Editing a nanobody against a bacteriophage minor capsid protein

The target is a bacteriophage minor capsid protein from Oscillospiraceae, possibly a single domain of it: MELEIYGLLCEYLAGIFVPNAIHPIKTGDLSKPNLVYEYYDDSAGTVHTGMLTLKIISPSYDEAACLSAQVKDRLNTDVQDQSMLSGSYAVRCLLAGGGCLYNSDFGRYEYQQIYTIRYARR

The starting nanobody, numbered sequentially along its chain, is: DVQLQESGGGLVQAGGSLRLSCAASGSVSSFNVMGWWRQAPGKEREFVARINSGGNTKLADSVKGRFTISIDSAENTLALQMNRLKPEDTAVYYCFAADSSAYWGQGTQVTVSS

Modelled complex:
Amino acid sequence: MELEIYGLLCEYLAGIFVPNAIHPIKTGDLSKPNLVYEYYDDSAGTVHTGMLTLKIISPSYDEAACLSAQVKDRLNTDVQDQSMLSGSYAVRCLLAGGGCLYNSDFGRYEYQQIYTIRYARR
Amino acid sequence: DVQLQESGGGLVQAGGSLRLSCAASGSVSSFNVMGWWRQAPGKEREFVARINSGGNTKLADSVKGRFTISIDSAENTLALQMNRLKPEDTAVYYCFAADSSAYWGQGTQVTVSS
């Protein structure tokens, strides 16, 4: 009955990332751009909230920035836009922060996005 | 484990139609998303269409107006209706489903001759 983050990302990022390039916690093959996510649910009782952190990883800064912009366009629902759907839940995904780092250990740029998540049963 | 099996591929003339089906070993309503991806020789696998558990759909710009994605709950299948086919639609078409994991079919060949 829990919020299915992986499936939601596969659904809403279709056309930007192939599902095999979307990874929980750790990245896989770094030969192509990848998206890594972490989700922390901090719901209590009837209050349904969480934090979703994404990292868009690429050897190219321009590619990471471009993909980051496309992801924001798909996920940021803080305006007049409709909730996203995940199973029986309506989900709002509100951009709260981010930035870009260079990871010298792997020779890759990491564009981070941080979202606050609010969700409710439909 | 979930198993997905595509059918309905084949050879068709440009301007023709095909209907692809994907049978699932689990309930099609249990996935967060199901969809179709395709891969032409020497190219990366590309998004074609997806449908979520609420029936909401999205199609790639290249197929909008020509392709329709649907779920038949009674048959427990995912379908892709492909109309006004073009040679550039030639590819192996893969059924895809996701919940907390990803599942892929083995693919079905669609060849559109000019």

Every structure and binding outcome here comes from computation, not from experiment.

Design 1. Applied to the starting nanobody, R50K/D99A is predicted to strongly disfavor binding. Before the edits, R50 in CDR2 forms a salt bridge with target E11 and hydrogen-bonds to its backbone, while D99 in CDR3 makes a backbone-to-backbone hydrogen bond with target G7. The variant has no reliable pose. Lysine keeps the charge but may not reproduce arginine's spread of hydrogen bonds, though D99A could also be responsible.

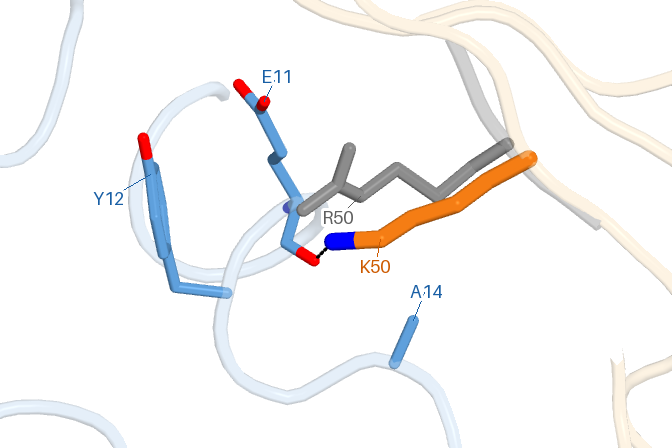
R50K near target E11, Y12 and A14, with the old side chain gray, the new one orange and target residues blue. The close-ups each come from a single predicted structure, whose polar contacts are dashed; the text goes by what most predictions agree on, which may be fewer bonds.

Design 2. R50L/K58H is predicted to outperform the running best, still the starting nanobody. L50 gives up the salt bridge but still rests against target E11. Also in CDR2, K58 sits near the like-charged target R74, whereas H58 hydrogen-bonds to E11 and packs against E11 and Y12. Relief of repulsion and these new contacts plausibly help, although neither edit is isolated. Both are carried forward.

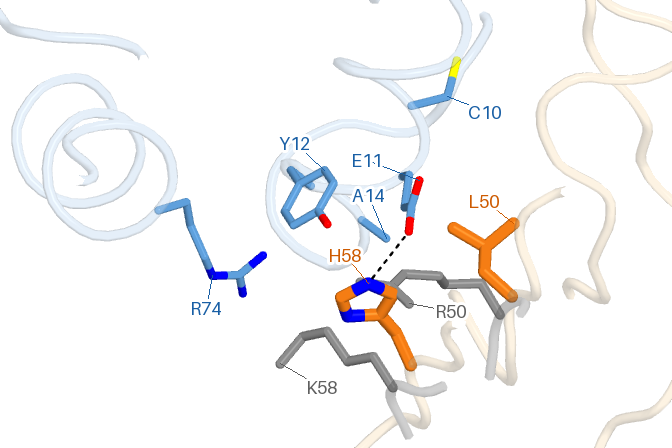
R50L/K58H beside target E11, Y12 and R74.

Design 3. Bottom line on L50F/S53A/N56K/S101E: much poorer predicted binding. No dependable pose emerges. Binder S53, N56 and S101 only graze target G87, E11 and Y6, respectively, while L50 packs against E11. Phenylalanine may crowd that spot, but two new charges arrive with it.

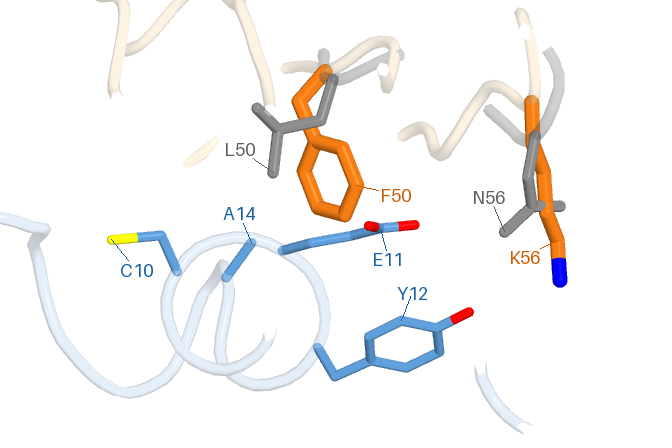
L50F and N56K near target E11, Y12 and A14.

Design 4. Applied to the running best, L50R is expected to disfavor binding sharply. Leucine's contact with target E11 gives way to no credible pose, even though arginine paired with E11 in the starting nanobody. That design had K58 rather than H58, which suggests that arginine's value depends on its surroundings.

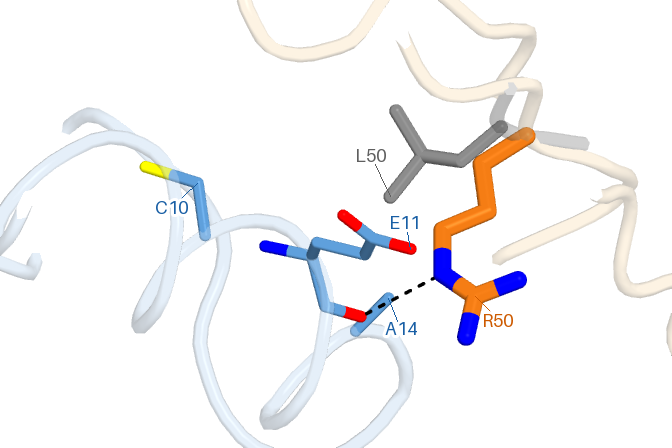
L50R beside target C10, E11 and A14.

Design 5. N32Y/H58F is predicted to fall far short of the running best. N32 in CDR1 lies against target E4, and H58 hydrogen-bonds to target E11. The variant cannot be placed with confidence. Phenylalanine keeps a ring but cannot make that bond, and tyrosine adds considerable bulk at 32, so either could be the cause.

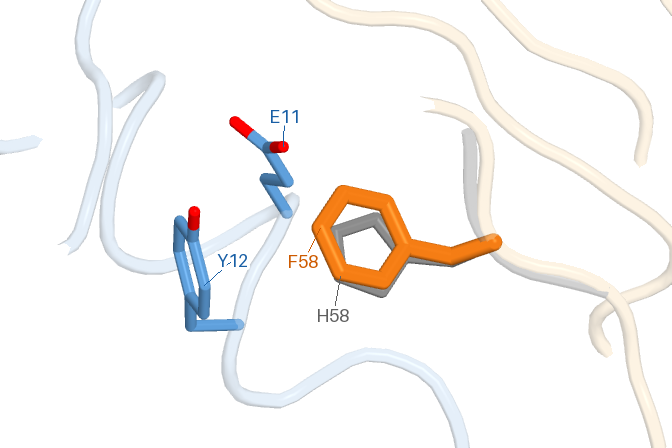
H58F, laid onto the earlier design's pose, beside target E11 and Y12.

Design 6. The bottom line on N56L/H58F is far poorer predicted binding, again without a reliable pose. Binder N56 only brushes target E11, so the loss of histidine's hydrogen bond is the likelier explanation. Both edits, however, put nonpolar groups near a carboxylate.

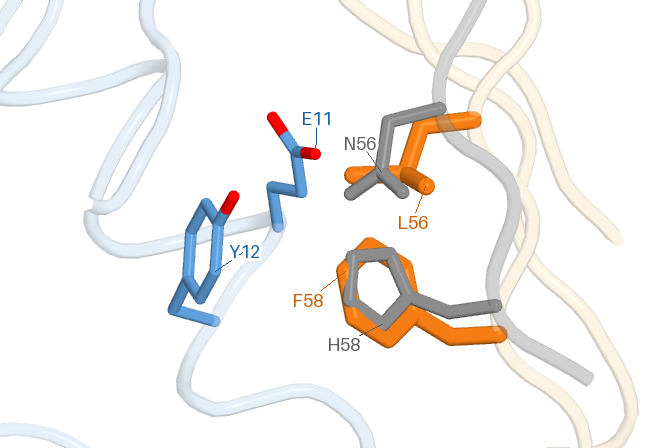
N56L/H58F near target E11 and Y12.

Design 7. Applied to the running best, A98L disfavors binding in the prediction. A98 in CDR3 packs against target Y6, and leucine reaches G7 and C10 as well. Elsewhere, binder F47 gains contact with target G15, but N32 loses E4, N52 loses its bond to the L85 backbone, and F96 loses C10. A larger side chain against this helix seems to gain its contacts at the expense of others.

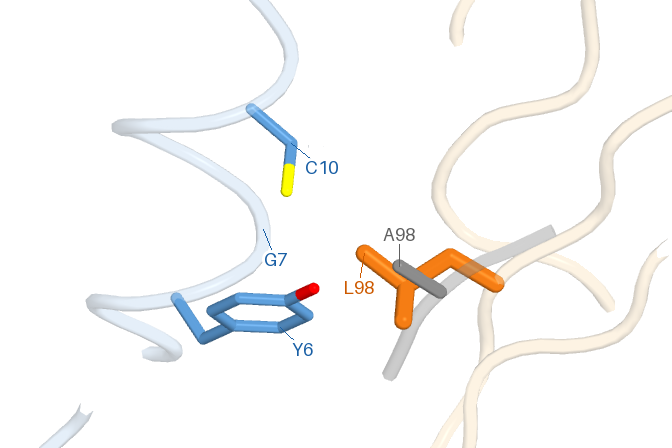
A98L against target Y6, G7 and C10.

Design 8. N56Y/F96W is predicted to underperform the running best by a wide margin. F96 in CDR3 fits against target C10 and P19, while N56 hardly meets E11. With both enlarged, no convincing pose remains. Tryptophan may overfill the space at 96, but its effect cannot be separated from the tyrosine's.

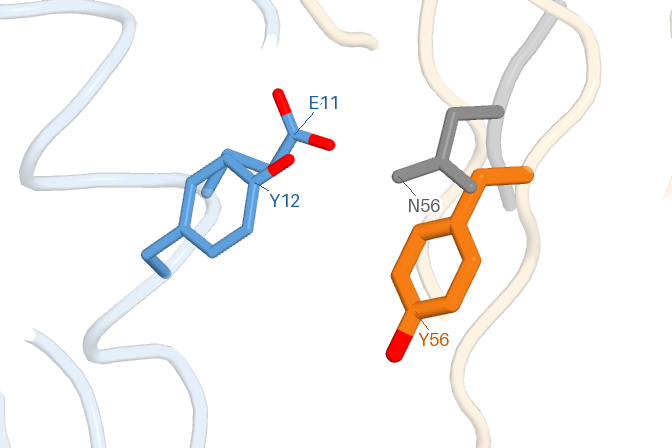
N56Y near target E11 and Y12.

Design 9. For F31L/H58L/S101E/A102P, the bottom line is much poorer modelled binding. Binder F31 has no steady target contact, S101 skims target Y6, and A102 packs against it. The variant's pose is unresolved. Leucine at 58 cannot hydrogen-bond to target E11, a plausible cost, but no edit is tested alone.

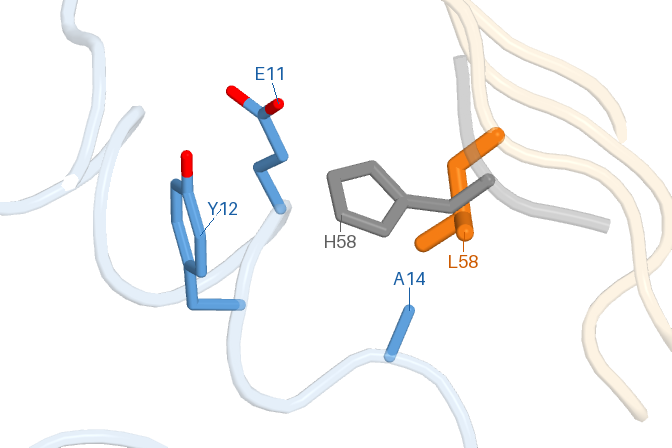
H58L beside target E11, Y12 and A14.

Design 10. Applied to the running best, N56S/H58F is predicted to strongly disfavor binding and gives no trustworthy pose. Serine is a mild, polar replacement at a position that scarcely touches target E11. H58F has now fared badly with different partners, strengthening the inference that a ring alone cannot replace histidine's hydrogen bond in this arrangement.

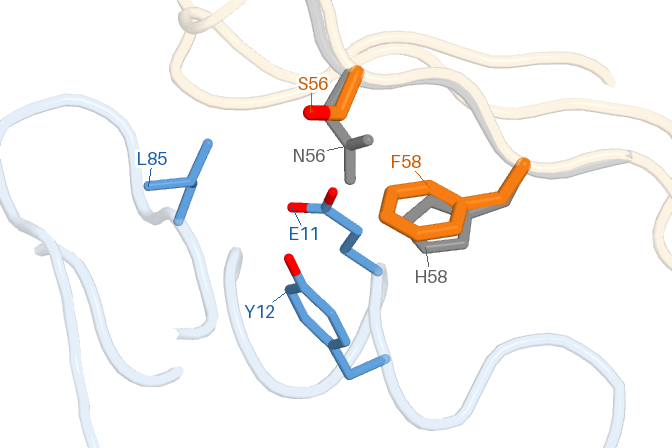
N56S/H58F, laid onto the earlier design's pose, near target E11, Y12 and L85.

Design 11. L50F/F96S/S100A/S101W is expected to trail the running best badly, with no settled pose. Serine removes the binder ring that covers target C10 and P19, and phenylalanine at 50 adds bulk beside E11. Binder S100 and S101 make only glancing contacts around target Y6. Lost hydrophobic packing and crowding are both possible causes.

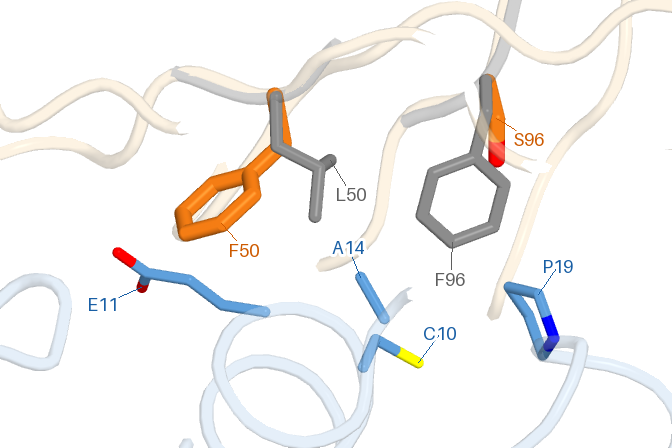
L50F and F96S, laid onto the earlier design's pose, near target C10, E11 and P19.

Design 12. Bottom line on A102P: improved predicted binding. This CDR3 position packs against target Y6 both before and after, and binder F96 loses its contact with C10, so the contacts do not explain the gain. Proline restricts the backbone and may hold the loop in a suitable shape. The edit is carried forward.

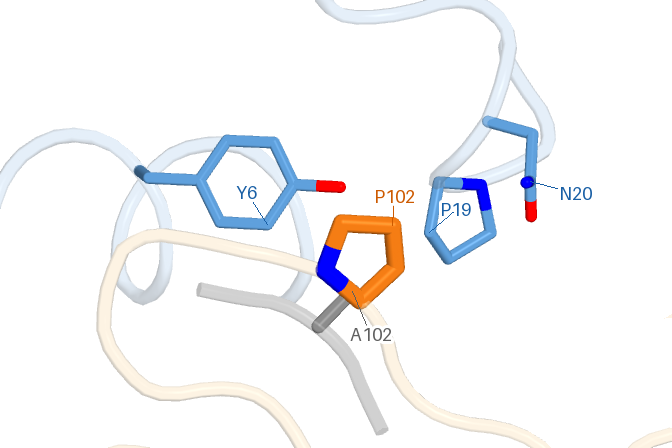
A102P beside target Y6, P19 and N20.

Design 13. Applied to the running best, F96Y/P102S is computed to disfavor binding heavily. F96 rests on target P19 and P102 on target Y6, and the variant has no reliable placement. The edits bring a hydroxyl to a nonpolar contact and remove proline's constraint, either of which could unsettle CDR3.

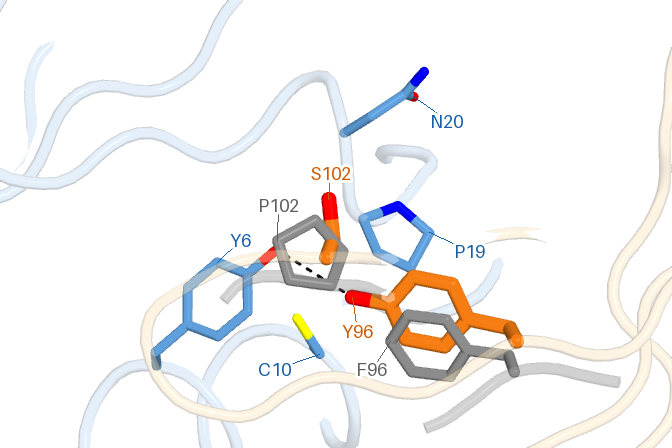
F96Y/P102S near target Y6, C10, P19 and N20.

Design 14. N32Q/V33W/L50S/G54S is predicted to rank far below the running best, and its pose is uncertain. Binder N32 bonds to the target L3 backbone and packs against E4, V33 meets G7, L50 meets E11, and G54 grazes G87 and R122. Tryptophan may be too large where valine lies close against the helix, and serine offers less packing at 50, but the cause is not isolated.

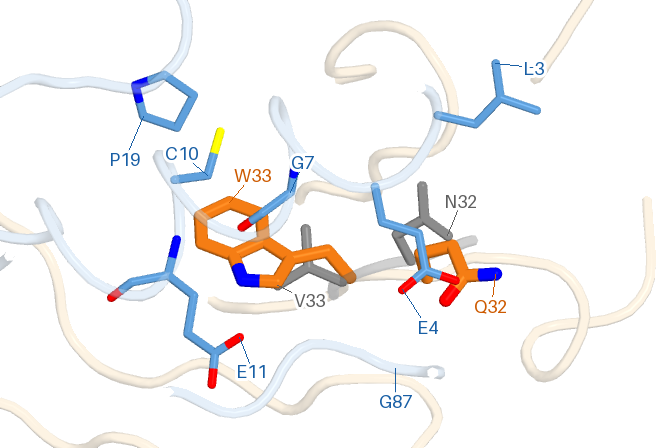
N32Q and V33W, laid onto the earlier design's pose, near target L3, E4, G7 and E11.

Design 15. The bottom line on P102Y is poorer predicted binding. Tyrosine keeps the contact with target Y6 and adds one with N20. That the design still slips fits the idea that proline's compact, constrained shape matters more here than extra surface.

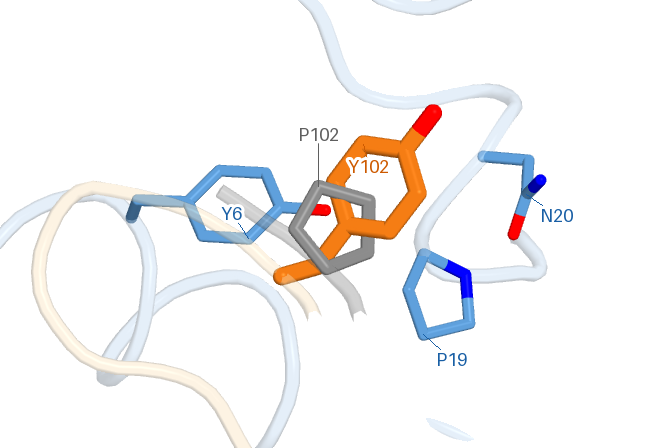
P102Y beside target Y6, P19 and N20.

Design 16. Applied to the running best, L50R/N56S/H58N/P102A is predicted to strongly disfavor binding. The edits replace the binder residues touching target E11 and Y12 (L50 and H58), L85 (N56) and Y6 (P102), and leave no credible pose. Both L50R and the return to alanine reverse earlier edits in ways already seen to be unfavorable, so the result says little about the other two.

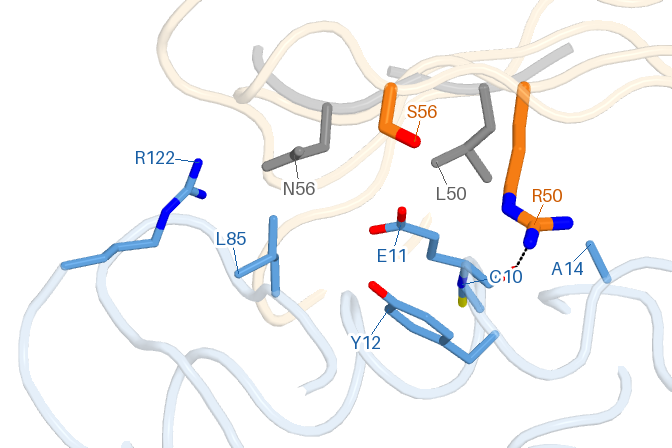
L50R and N56S near target E11, Y12 and L85.

Design 17. N32Q/L50R/D99Y/S101K is predicted to outperform the running best. The pose shifts, and Q32 leaves target L3 and E4 to pack against G7, L8 and S86, hydrogen-bonding to E11, S86 and the L85 backbone. R50 recovers its salt bridge and backbone bond with target E11. Where D99 only brushed the helix, Y99 packs against and hydrogen-bonds to target E4, and its backbone bonds to G7. K101, like the serine before it, hardly touches Y6. Binder V33, F47 and F96 regain target E11, G15 and C10, respectively, while N52 and N56 lose L85. Glutamine's longer reach and the removal of an acid near E4 may support a pose that suits arginine, but no single edit can take the credit. All four are kept.

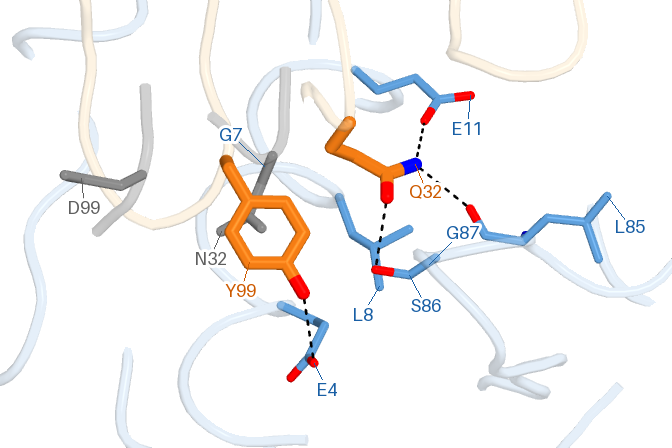
N32Q and D99Y near target E4, G7, E11, L85 and S86.

Design 17 is the overall best and is predicted to bind far better than the start, with a moderately confident interface. Its net edits are N32Q/K58H/D99Y/S101K/A102P, and its sequence is: DVQLQESGGGLVQAGGSLRLSCAASGSVSSFQVMGWWRQAPGKEREFVARINSGGNTHLADSVKGRFTISIDSAENTLALQMNRLKPEDTAVYYCFAAYSKPYWGQGTQVTVSS

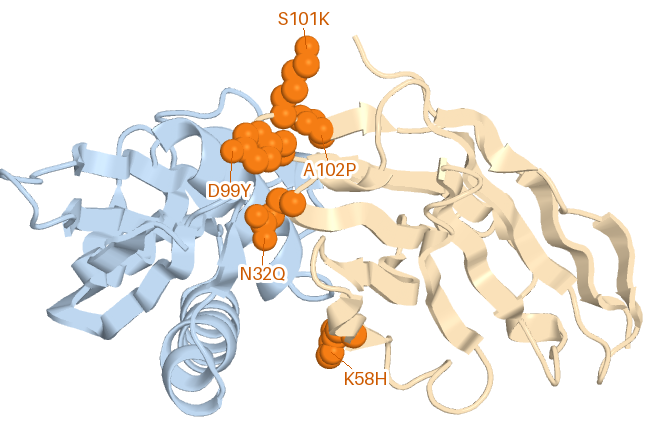
The final complex, with the target pale blue, the binder pale orange and side chains that differ from the start as orange spheres.

The predictions favor a binder that surrounds target E11 with hydrogen-bond donors: Q32, N52 and R50, with the arginine also supplying a complementary charge. Arginine works only in some combinations, so it is best judged together with the other edits. Histidine is favored at binder position 58, where nonpolar replacements appear only in much poorer designs, although H58 makes no clear contact in the final pose.

Along the same target helix, the predictions favor modest side chains at binder V33 and A98, a constrained P102 against target Y6, and an aromatic donor, Y99, at target E4. Binder F96 and framework W37, F47 and W104 provide hydrophobic cover from target C10 through A14, G15, V18 and P19, with W104 also hydrogen-bonding to N20. The models argue against leucine at 98 and tyrosine at 102 and, more tentatively, against replacing F96, adding bulk at 33 or placing a positive charge near target R74.